Designing a minibinder against a spore cortex-lytic enzyme

The target is a spore cortex-lytic enzyme from Bacillaceae, possibly a single domain of it: MLKKLITLSALSATIIAGSGFHAQAAESYKVKSGDSLWTIGKTYGVSVKEMKKLNNKNNHLIFPGESIQLPDQVANEEKELLARLVHAEAKGEPYEGKVAVATVVLNRVDSDIFPDSIKEVIYETSPGGIYQFSPVGNGEIDKPANEEALKAAEEAIAFRGDGNNSLYFFNPDKTSDQWIRSREVTTKIGKHVFAQ

The starting binder has 92 residues: MKIEKIKIDSDDPELVEVHSKEELIEVVKEVFKQVGVPEDAYEMESAGARVLFVVVDLSKVDIPIETLEKIDEQLDANIGVGLKVLAVPRPR

In silico complex, binder last:
Amino acid sequence: MLKKLITLSALSATIIAGSGFHAQAAESYKVKSGDSLWTIGKTYGVSVKEMKKLNNKNNHLIFPGESIQLPDQVANEEKELLARLVHAEAKGEPYEGKVAVATVVLNRVDSDIFPDSIKEVIYETSPGGIYQFSPVGNGEIDKPANEEALKAAEEAIAFRGDGNNSLYFFNPDKTSDQWIRSREVTTKIGKHVFAQ
Amino acid sequence: MKIEKIKIDSDDPELVEVHSKEELIEVVKEVFKQVGVPEDAYEMESAGARVLFVVVDLSKVDIPIETLEKIDEQLDANIGVGLKVLAVPRPR
Repeated sequence: MLKKLITLSALSATIIAGSGFHAQAAESYKVKSGDSLWTIGKTYGVSVKEMKKLNNKNNHLIFPGESIQLPDQVANEEKELLARLVHAEAKGEPYEGKVAVATVVLNRVDSDIFPDSIKEVIYETSPGGIYQFSPVGNGEIDKPANEEALKAAEEAIAFRGDGNNSLYFFNPDKTSDQWIRSREVTTKIGKHVFAQ
Repeated sequence: MKIEKIKIDSDDPELVEVHSKEELIEVVKEVFKQVGVPEDAYEMESAGARVLFVVVDLSKVDIPIETLEKIDEQLDANIGVGLKVLAVPRPR
């Protein structure tokens, strides 16, 4: 019997374990010459908004030698998965439209009515077992993303929480789904309508 | 198509509508003109669809850091532009 197990039980350590904390600790980052919150956000898969909040910043100014705390990072494999979805869903779309597709996925992760991770959102099925994103079902999700789709995913992650509130997108020329077409339109970019 | 509304010179956080990156660039130029930062003292770096960084060369303009902080806050509140400030030598 370990002392820590007894202490955890006596201190309600199971309550801490039950708090829903993810195991990722905040990381300290020393600012280098030429850094911006934007480049740090893209490089480390963190939101600029959350970096400002975590470090009590009211502006975007950072200086070489300053230490900043990084919020929860999007893992490289999830960033790559997001980029592959963008590539498959927004091939031929303008860059802004690619960013907007990635933003929908991140908005879903941040919403109470969708799963809590990028992977779970992308692989979500309807009650009938149909994938919410057709590239998952047809195998297009397994193809590598191009550089533009990766950049779009990185931009959406860095701007997470600052973008529009779209939870849906569709090409009105390719779908007759009445439910999605009845959603409140937020914007239109390229061939896609974005909605909530 | 609307991308964002951005409202400059207002205490109201409503955004003024900006239809292109070129319009965003002109908004930033006007703000810096109003505070006396000459065009040769800064460069704009486009970073994706919605991010415009303004890099100010402090060797070419004597502007308080507090003024840059206020400009960054106004741009962030109204148009979402990040301001990137490089450490530079003092003017001689």

The site combines the target's loop from Asn58 to Pro64, the region around its Trp38, and a helical surface carrying Tyr95, Glu96, Glu155 and Phe159. Initially, the binder's second helix lies along that loop, its Ala47, Val51 and Phe53 gather around target Trp38, and its Ala49 and Arg50 meet the helical surface.

All structures and binding effects here are computed, and only experiments could confirm them. Each variant is built on, and compared with, the best design so far, called the reference.

1. V81Q with K84Q improves predicted binding. In the binder's third strand, Lys84 contacts target Gly34 and hydrogen-bonds to its backbone, whereas the neutral Gln84 rests against target Phe159. Loop position 81 goes from grazing target His60 to having no consistent partner. The new aromatic contact may help, but neither change is tested alone. Both are carried forward.

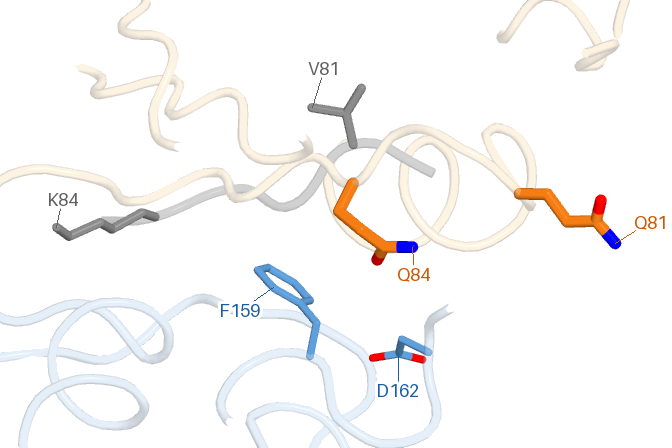
V81Q and K84Q near target Phe159 and Asp162, with old side chains gray, new ones orange and target residues blue. Dashes in these pictures mark polar contacts in a single prediction; a bond that most other predictions lack is treated as absent in the text.

2. E73P gives a poorer predicted binder. Glu73, in the second helix, leans on target Asn58, while proline only brushes Asn58 and Asn59. Binder Glu69 shifts from target Asn59 to Leu61, and binder Asp72 loses Leu61. Proline lacks the backbone NH a helix needs, so it probably disturbs these neighbors.

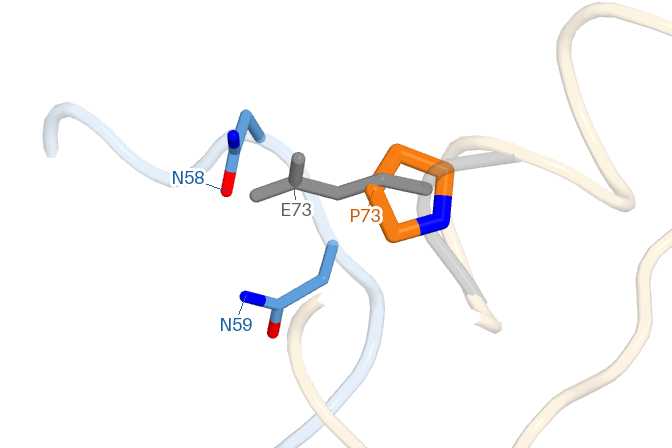
E73P beside target Asn58 and Asn59.

3. With D76P, predicted binding is sharply reduced. Asp76, further along that helix, forms a salt bridge with target Lys52 and sits against His60. The variant cannot be placed reliably on the target. Losing the charge pair and straining the helix could both contribute.

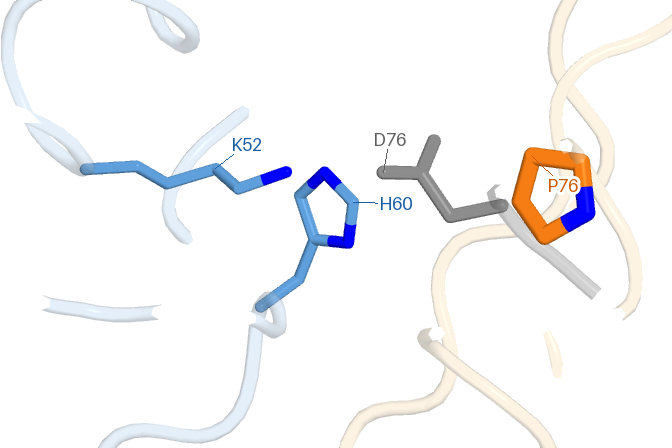
D76P with target Lys52 and His60.

4. E69D and D72E together make a much poorer predicted binder. Glu69 touches target Asn59. Asp72 nestles among target Asn59, His60 and Leu61, hydrogen-bonding to both the backbone and side chain of His60. The variant has no dependable docked structure. Both charges are preserved, which suggests that side-chain length matters on this helix.

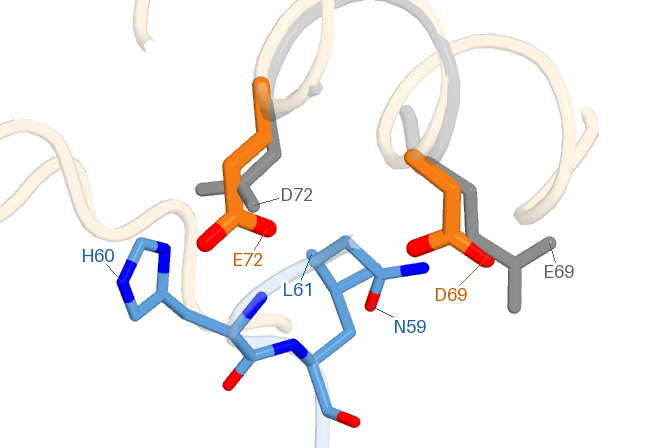
E69D and D72E by target Asn59, His60 and Leu61.

5. A49K reduces predicted binding. The small loop residue Ala49 fits against target Tyr95 and Glu96, with its backbone hydrogen-bonded to Glu155. Lysine might seem suited to those acids, but the resulting binding mode is uncertain. There may be too little room for a long side chain.

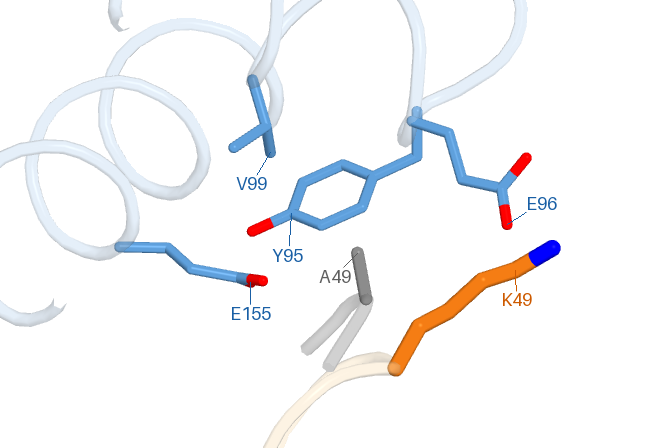
A49K among target Tyr95, Glu96, Val99 and Glu155.

6. Predicted binding is reduced by R50S with A87E. In the loop, Arg50 makes a backbone hydrogen bond to target Glu155; serine also bonds to Glu155 and adds contact with Phe159. In the third strand, Ala87 skims target Leu61, and glutamate only skims Ile62 and Phe63. The contacts offer no clear explanation, though an acid beside hydrophobic residues may be costly.

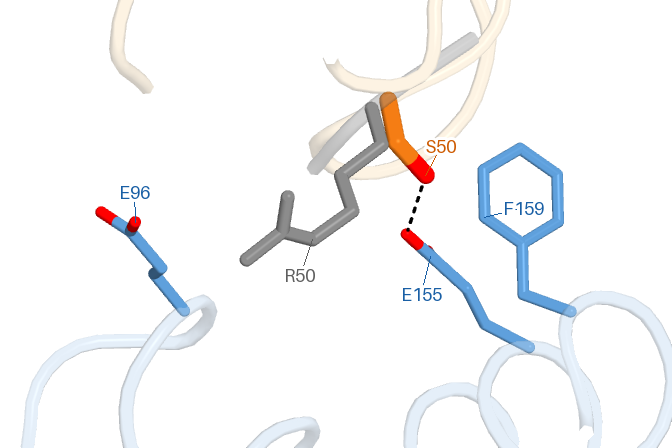
R50S with target Glu96, Glu155 and Phe159.

7. E69D alone yields a poorer predicted binder. Where Glu69 reaches target Asn59, the shorter aspartate leaves the placement of the binder in doubt. The loss is smaller than in variant 4, suggesting that D72E adds a penalty there, although it is never tested by itself.

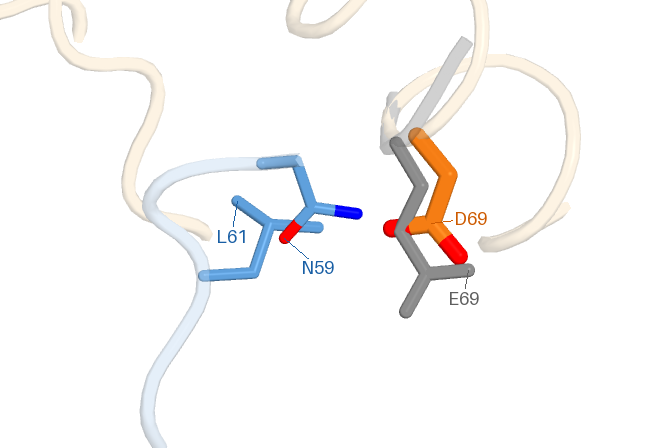
E69D near target Asn59 and Leu61.

8. A87M greatly improves predicted binding. Alanine hardly reaches target Leu61, but the long, flexible, nonpolar methionine settles against it. Binder Glu69 also gains Leu61, binder Val85 forms a backbone hydrogen bond to target His60, and binder Leu86 gains target Phe159. These gains apparently outweigh losing the bond from binder Arg50 to target Glu155 and the contact of binder Phe53 with target Ser36. The likely cause is a better-seated third strand, and this variant becomes the reference.

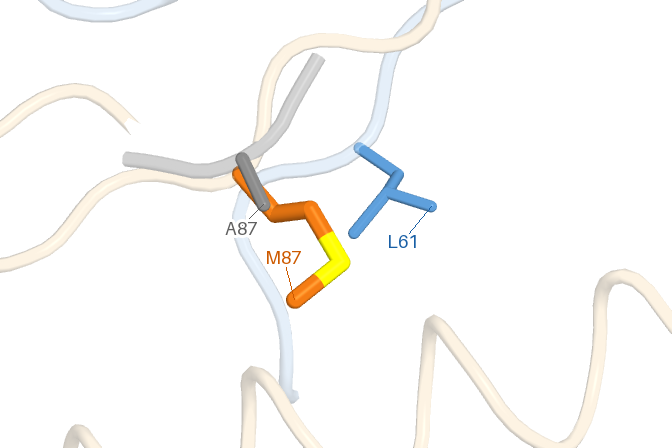
A87M next to target Leu61.

9. Combining E69H and L86Y greatly reduces predicted binding. His69 keeps target Leu61 but gives up Asn59. Leu86, in the third strand, sits among target Trp38, His60 and Phe159; tyrosine keeps the first two and reaches Ser36, Leu37 and Val48, but loses Phe159. Touching more residues need not mean fitting better. The bulky, polar ring may be awkward here, though either change could be responsible.

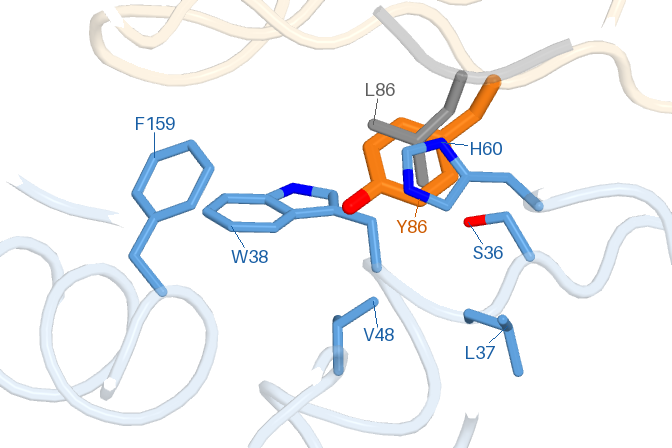
L86Y amid target Ser36, Leu37, Trp38, Val48, His60 and Phe159.

10. For E69N, predicted binding is reduced. Glutamate spans target Asn59 and Leu61, while asparagine retains only Asn59. Elsewhere, binder Phe53 regains target Ser36 and binder Gln84 hydrogen-bonds to the backbone of target Asp162, without making up the difference. As with aspartate, a shorter reach is a plausible cause.

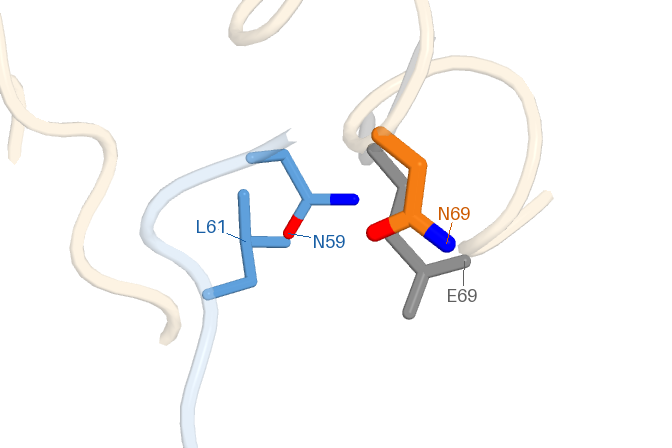
E69N alongside target Asn59 and Leu61.

11. D11F plus V88F is a far poorer predicted binder. Loop position 11 has no stable target contact either way. In the third strand, Val88 lightly touches target Asp35 and Ser36, whereas phenylalanine lies on Gly34. Binder Gln84 gains a hydrogen bond to target His60, but binder Leu86 loses target Phe159. The large ring may displace the strand, though a cost from D11F cannot be excluded.

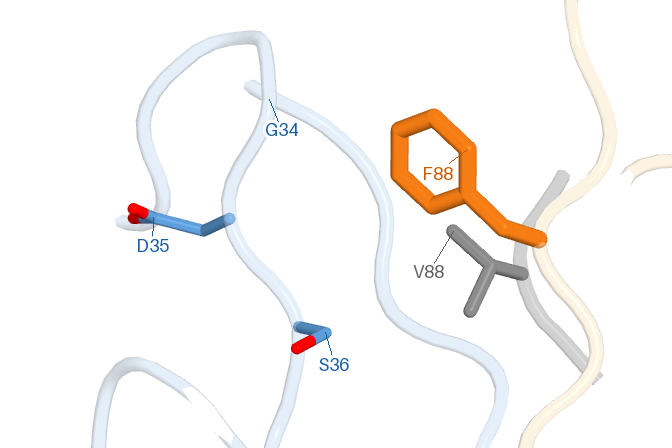
V88F near target Gly34, Asp35 and Ser36.

12. E73M leaves predicted binding essentially unchanged. Methionine rests on target Asn58 as glutamate does, and binder Leu86 picks up target Leu37. The negative charge seems dispensable at this helix position. The reference keeps Glu73.

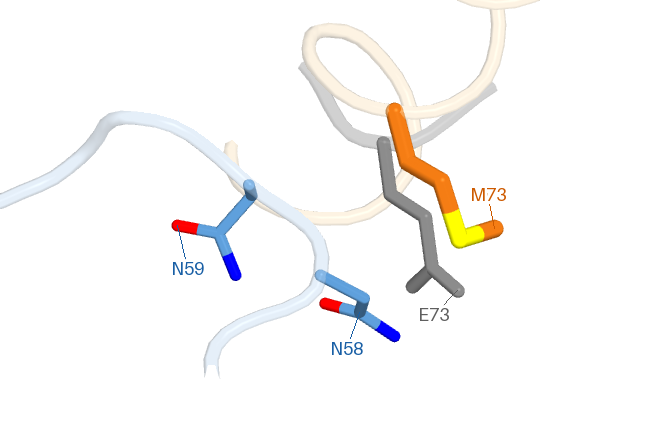
E73M with target Asn58 and Asn59.

13. The pair L86S and P89V reduces predicted binding. Serine loses leucine's contacts with target Trp38 and Phe159 and only grazes His60. Further along the strand, Pro89 covers target Leu61 and Phe63, while valine holds only Leu61. Both changes give up nonpolar contact, which probably outweighs the new contacts of binder Phe53 with target Ser36 and binder Gln84 with target His60.

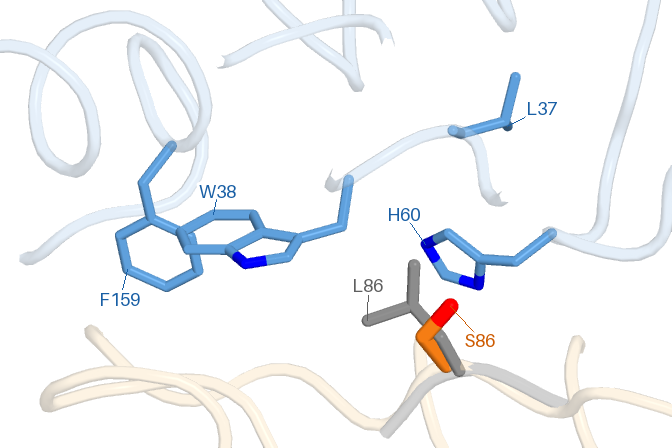
L86S facing target Leu37, Trp38, His60 and Phe159.

14. F53L produces a better predicted binder. Both side chains, in the second strand, lie against target Trp38. The visible gains are elsewhere: binder Leu86 reaches target Leu37, and binder Val88 closes onto target Ser36. The smaller leucine may let the neighboring strand settle while still covering the tryptophan. This is the new reference.

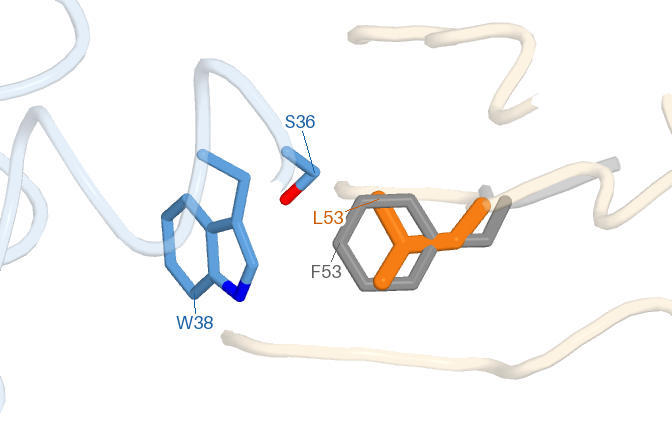
F53L beside target Ser36 and Trp38.

15. With L53A and L86F, predicted binding is reduced. Ala53 no longer reaches target Trp38. Phe86 keeps target Trp38 and His60 but trades Leu37 and Phe159 for Val48. Binder Ala47, Gln81 and Gly82 gain hydrogen bonds to target Trp38, Asn165 and Asp162, respectively, while binder Ala47, Val88 and Pro91 lose their packing. A larger residue at 86 does not appear to compensate for a smaller one at 53.

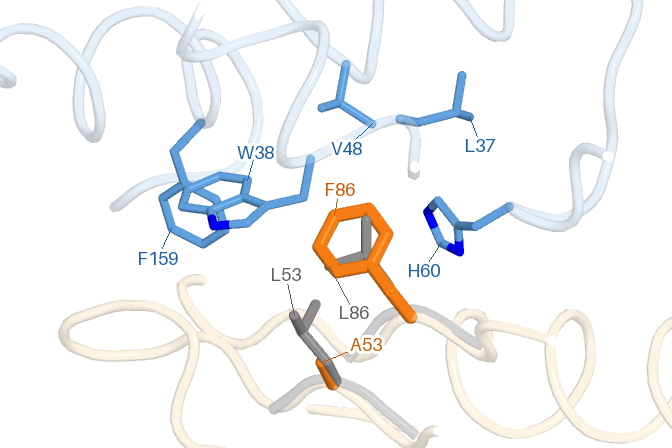
L53A and L86F with target Leu37, Trp38, Val48, His60 and Phe159.

16. Predicted binding is about the same with E73K. Lysine keeps the contact with target Asn58 despite the reversed charge. Taken with the methionine and proline results, this suggests that position 73 mainly needs a helix-compatible residue. The change is not kept.

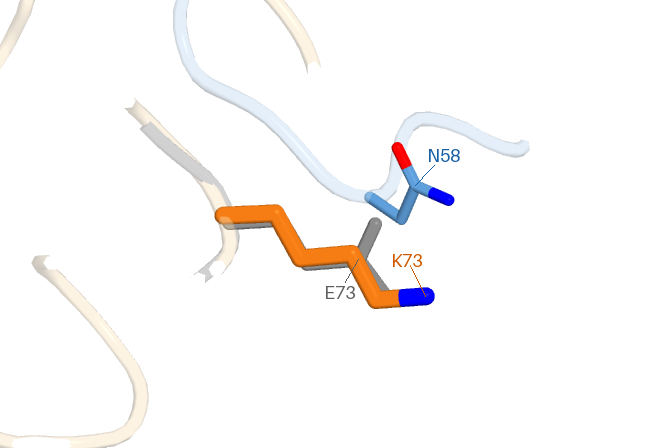
E73K next to target Asn58.

17. L86A makes a poorer predicted binder. Leucine contacts target Leu37, Trp38, His60 and Phe159, but alanine retains only His60, and binder Val88 slips off target Ser36. As the only change tested alone at 86, it gives the clearest sign that filling this largely hydrophobic pocket matters.

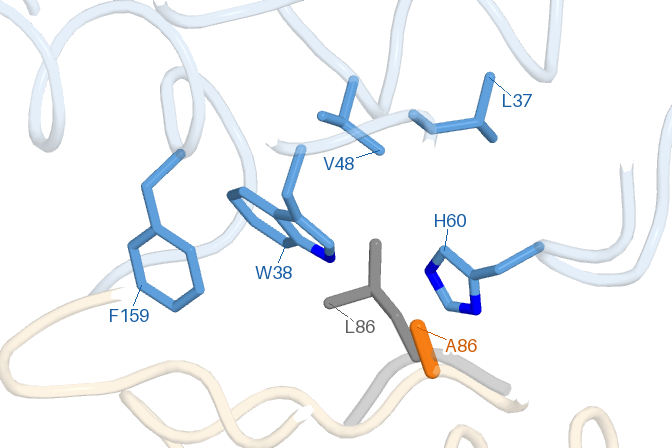
L86A with target Leu37, Trp38, Val48, His60 and Phe159.

The best design overall is variant 14, which carries F53L, V81Q, K84Q and A87M. It is a far better predicted binder than the start, and its interface is modelled with confidence: MKIEKIKIDSDDPELVEVHSKEELIEVVKEVFKQVGVPEDAYEMESAGARVLLVVVDLSKVDIPIETLEKIDEQLDANIGQGLQVLMVPRPR

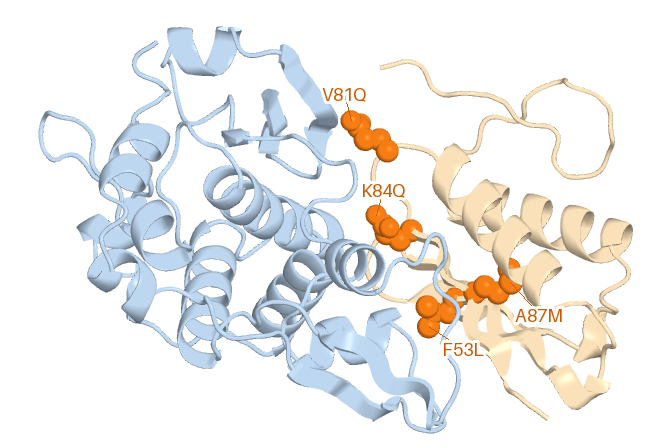
The final complex, with the target pale blue, the binder pale orange and side chains that differ from the start shown as orange spheres.

For this target, the predictions favor well-fitted nonpolar side chains on the binder's strands. Methionine at 87 covers target Leu61, and leucine at 53 joins binder Ala47 and Val51 around target Trp38. Leucine at 86 bridges target Leu37, Trp38, His60 and Phe159. Every variant with a smaller or aromatic residue there is a poorer predicted binder, though most carry a second change. Binder Gln84, Val88 and Pro89 extend this surface to target Phe159, Ser36 and Phe63, respectively.

On the binder's helix, the predictions favor acids of particular lengths: Glu69 reaching target Asn59 and Leu61, Asp72 hydrogen-bonding to target His60, and Asp76 pairing with target Lys52. Position 73 accepts glutamate, methionine or lysine. In the binder's loop, the small Ala49 fits against target Tyr95, and Arg50 forms a salt bridge with target Glu96 in the final model.

The predictions argue against proline in the contacting helix, shorter side chains at 69, lysine at 49 and an underfilled pocket at 86. Less conclusively, they also disfavor large rings at 86 or 88.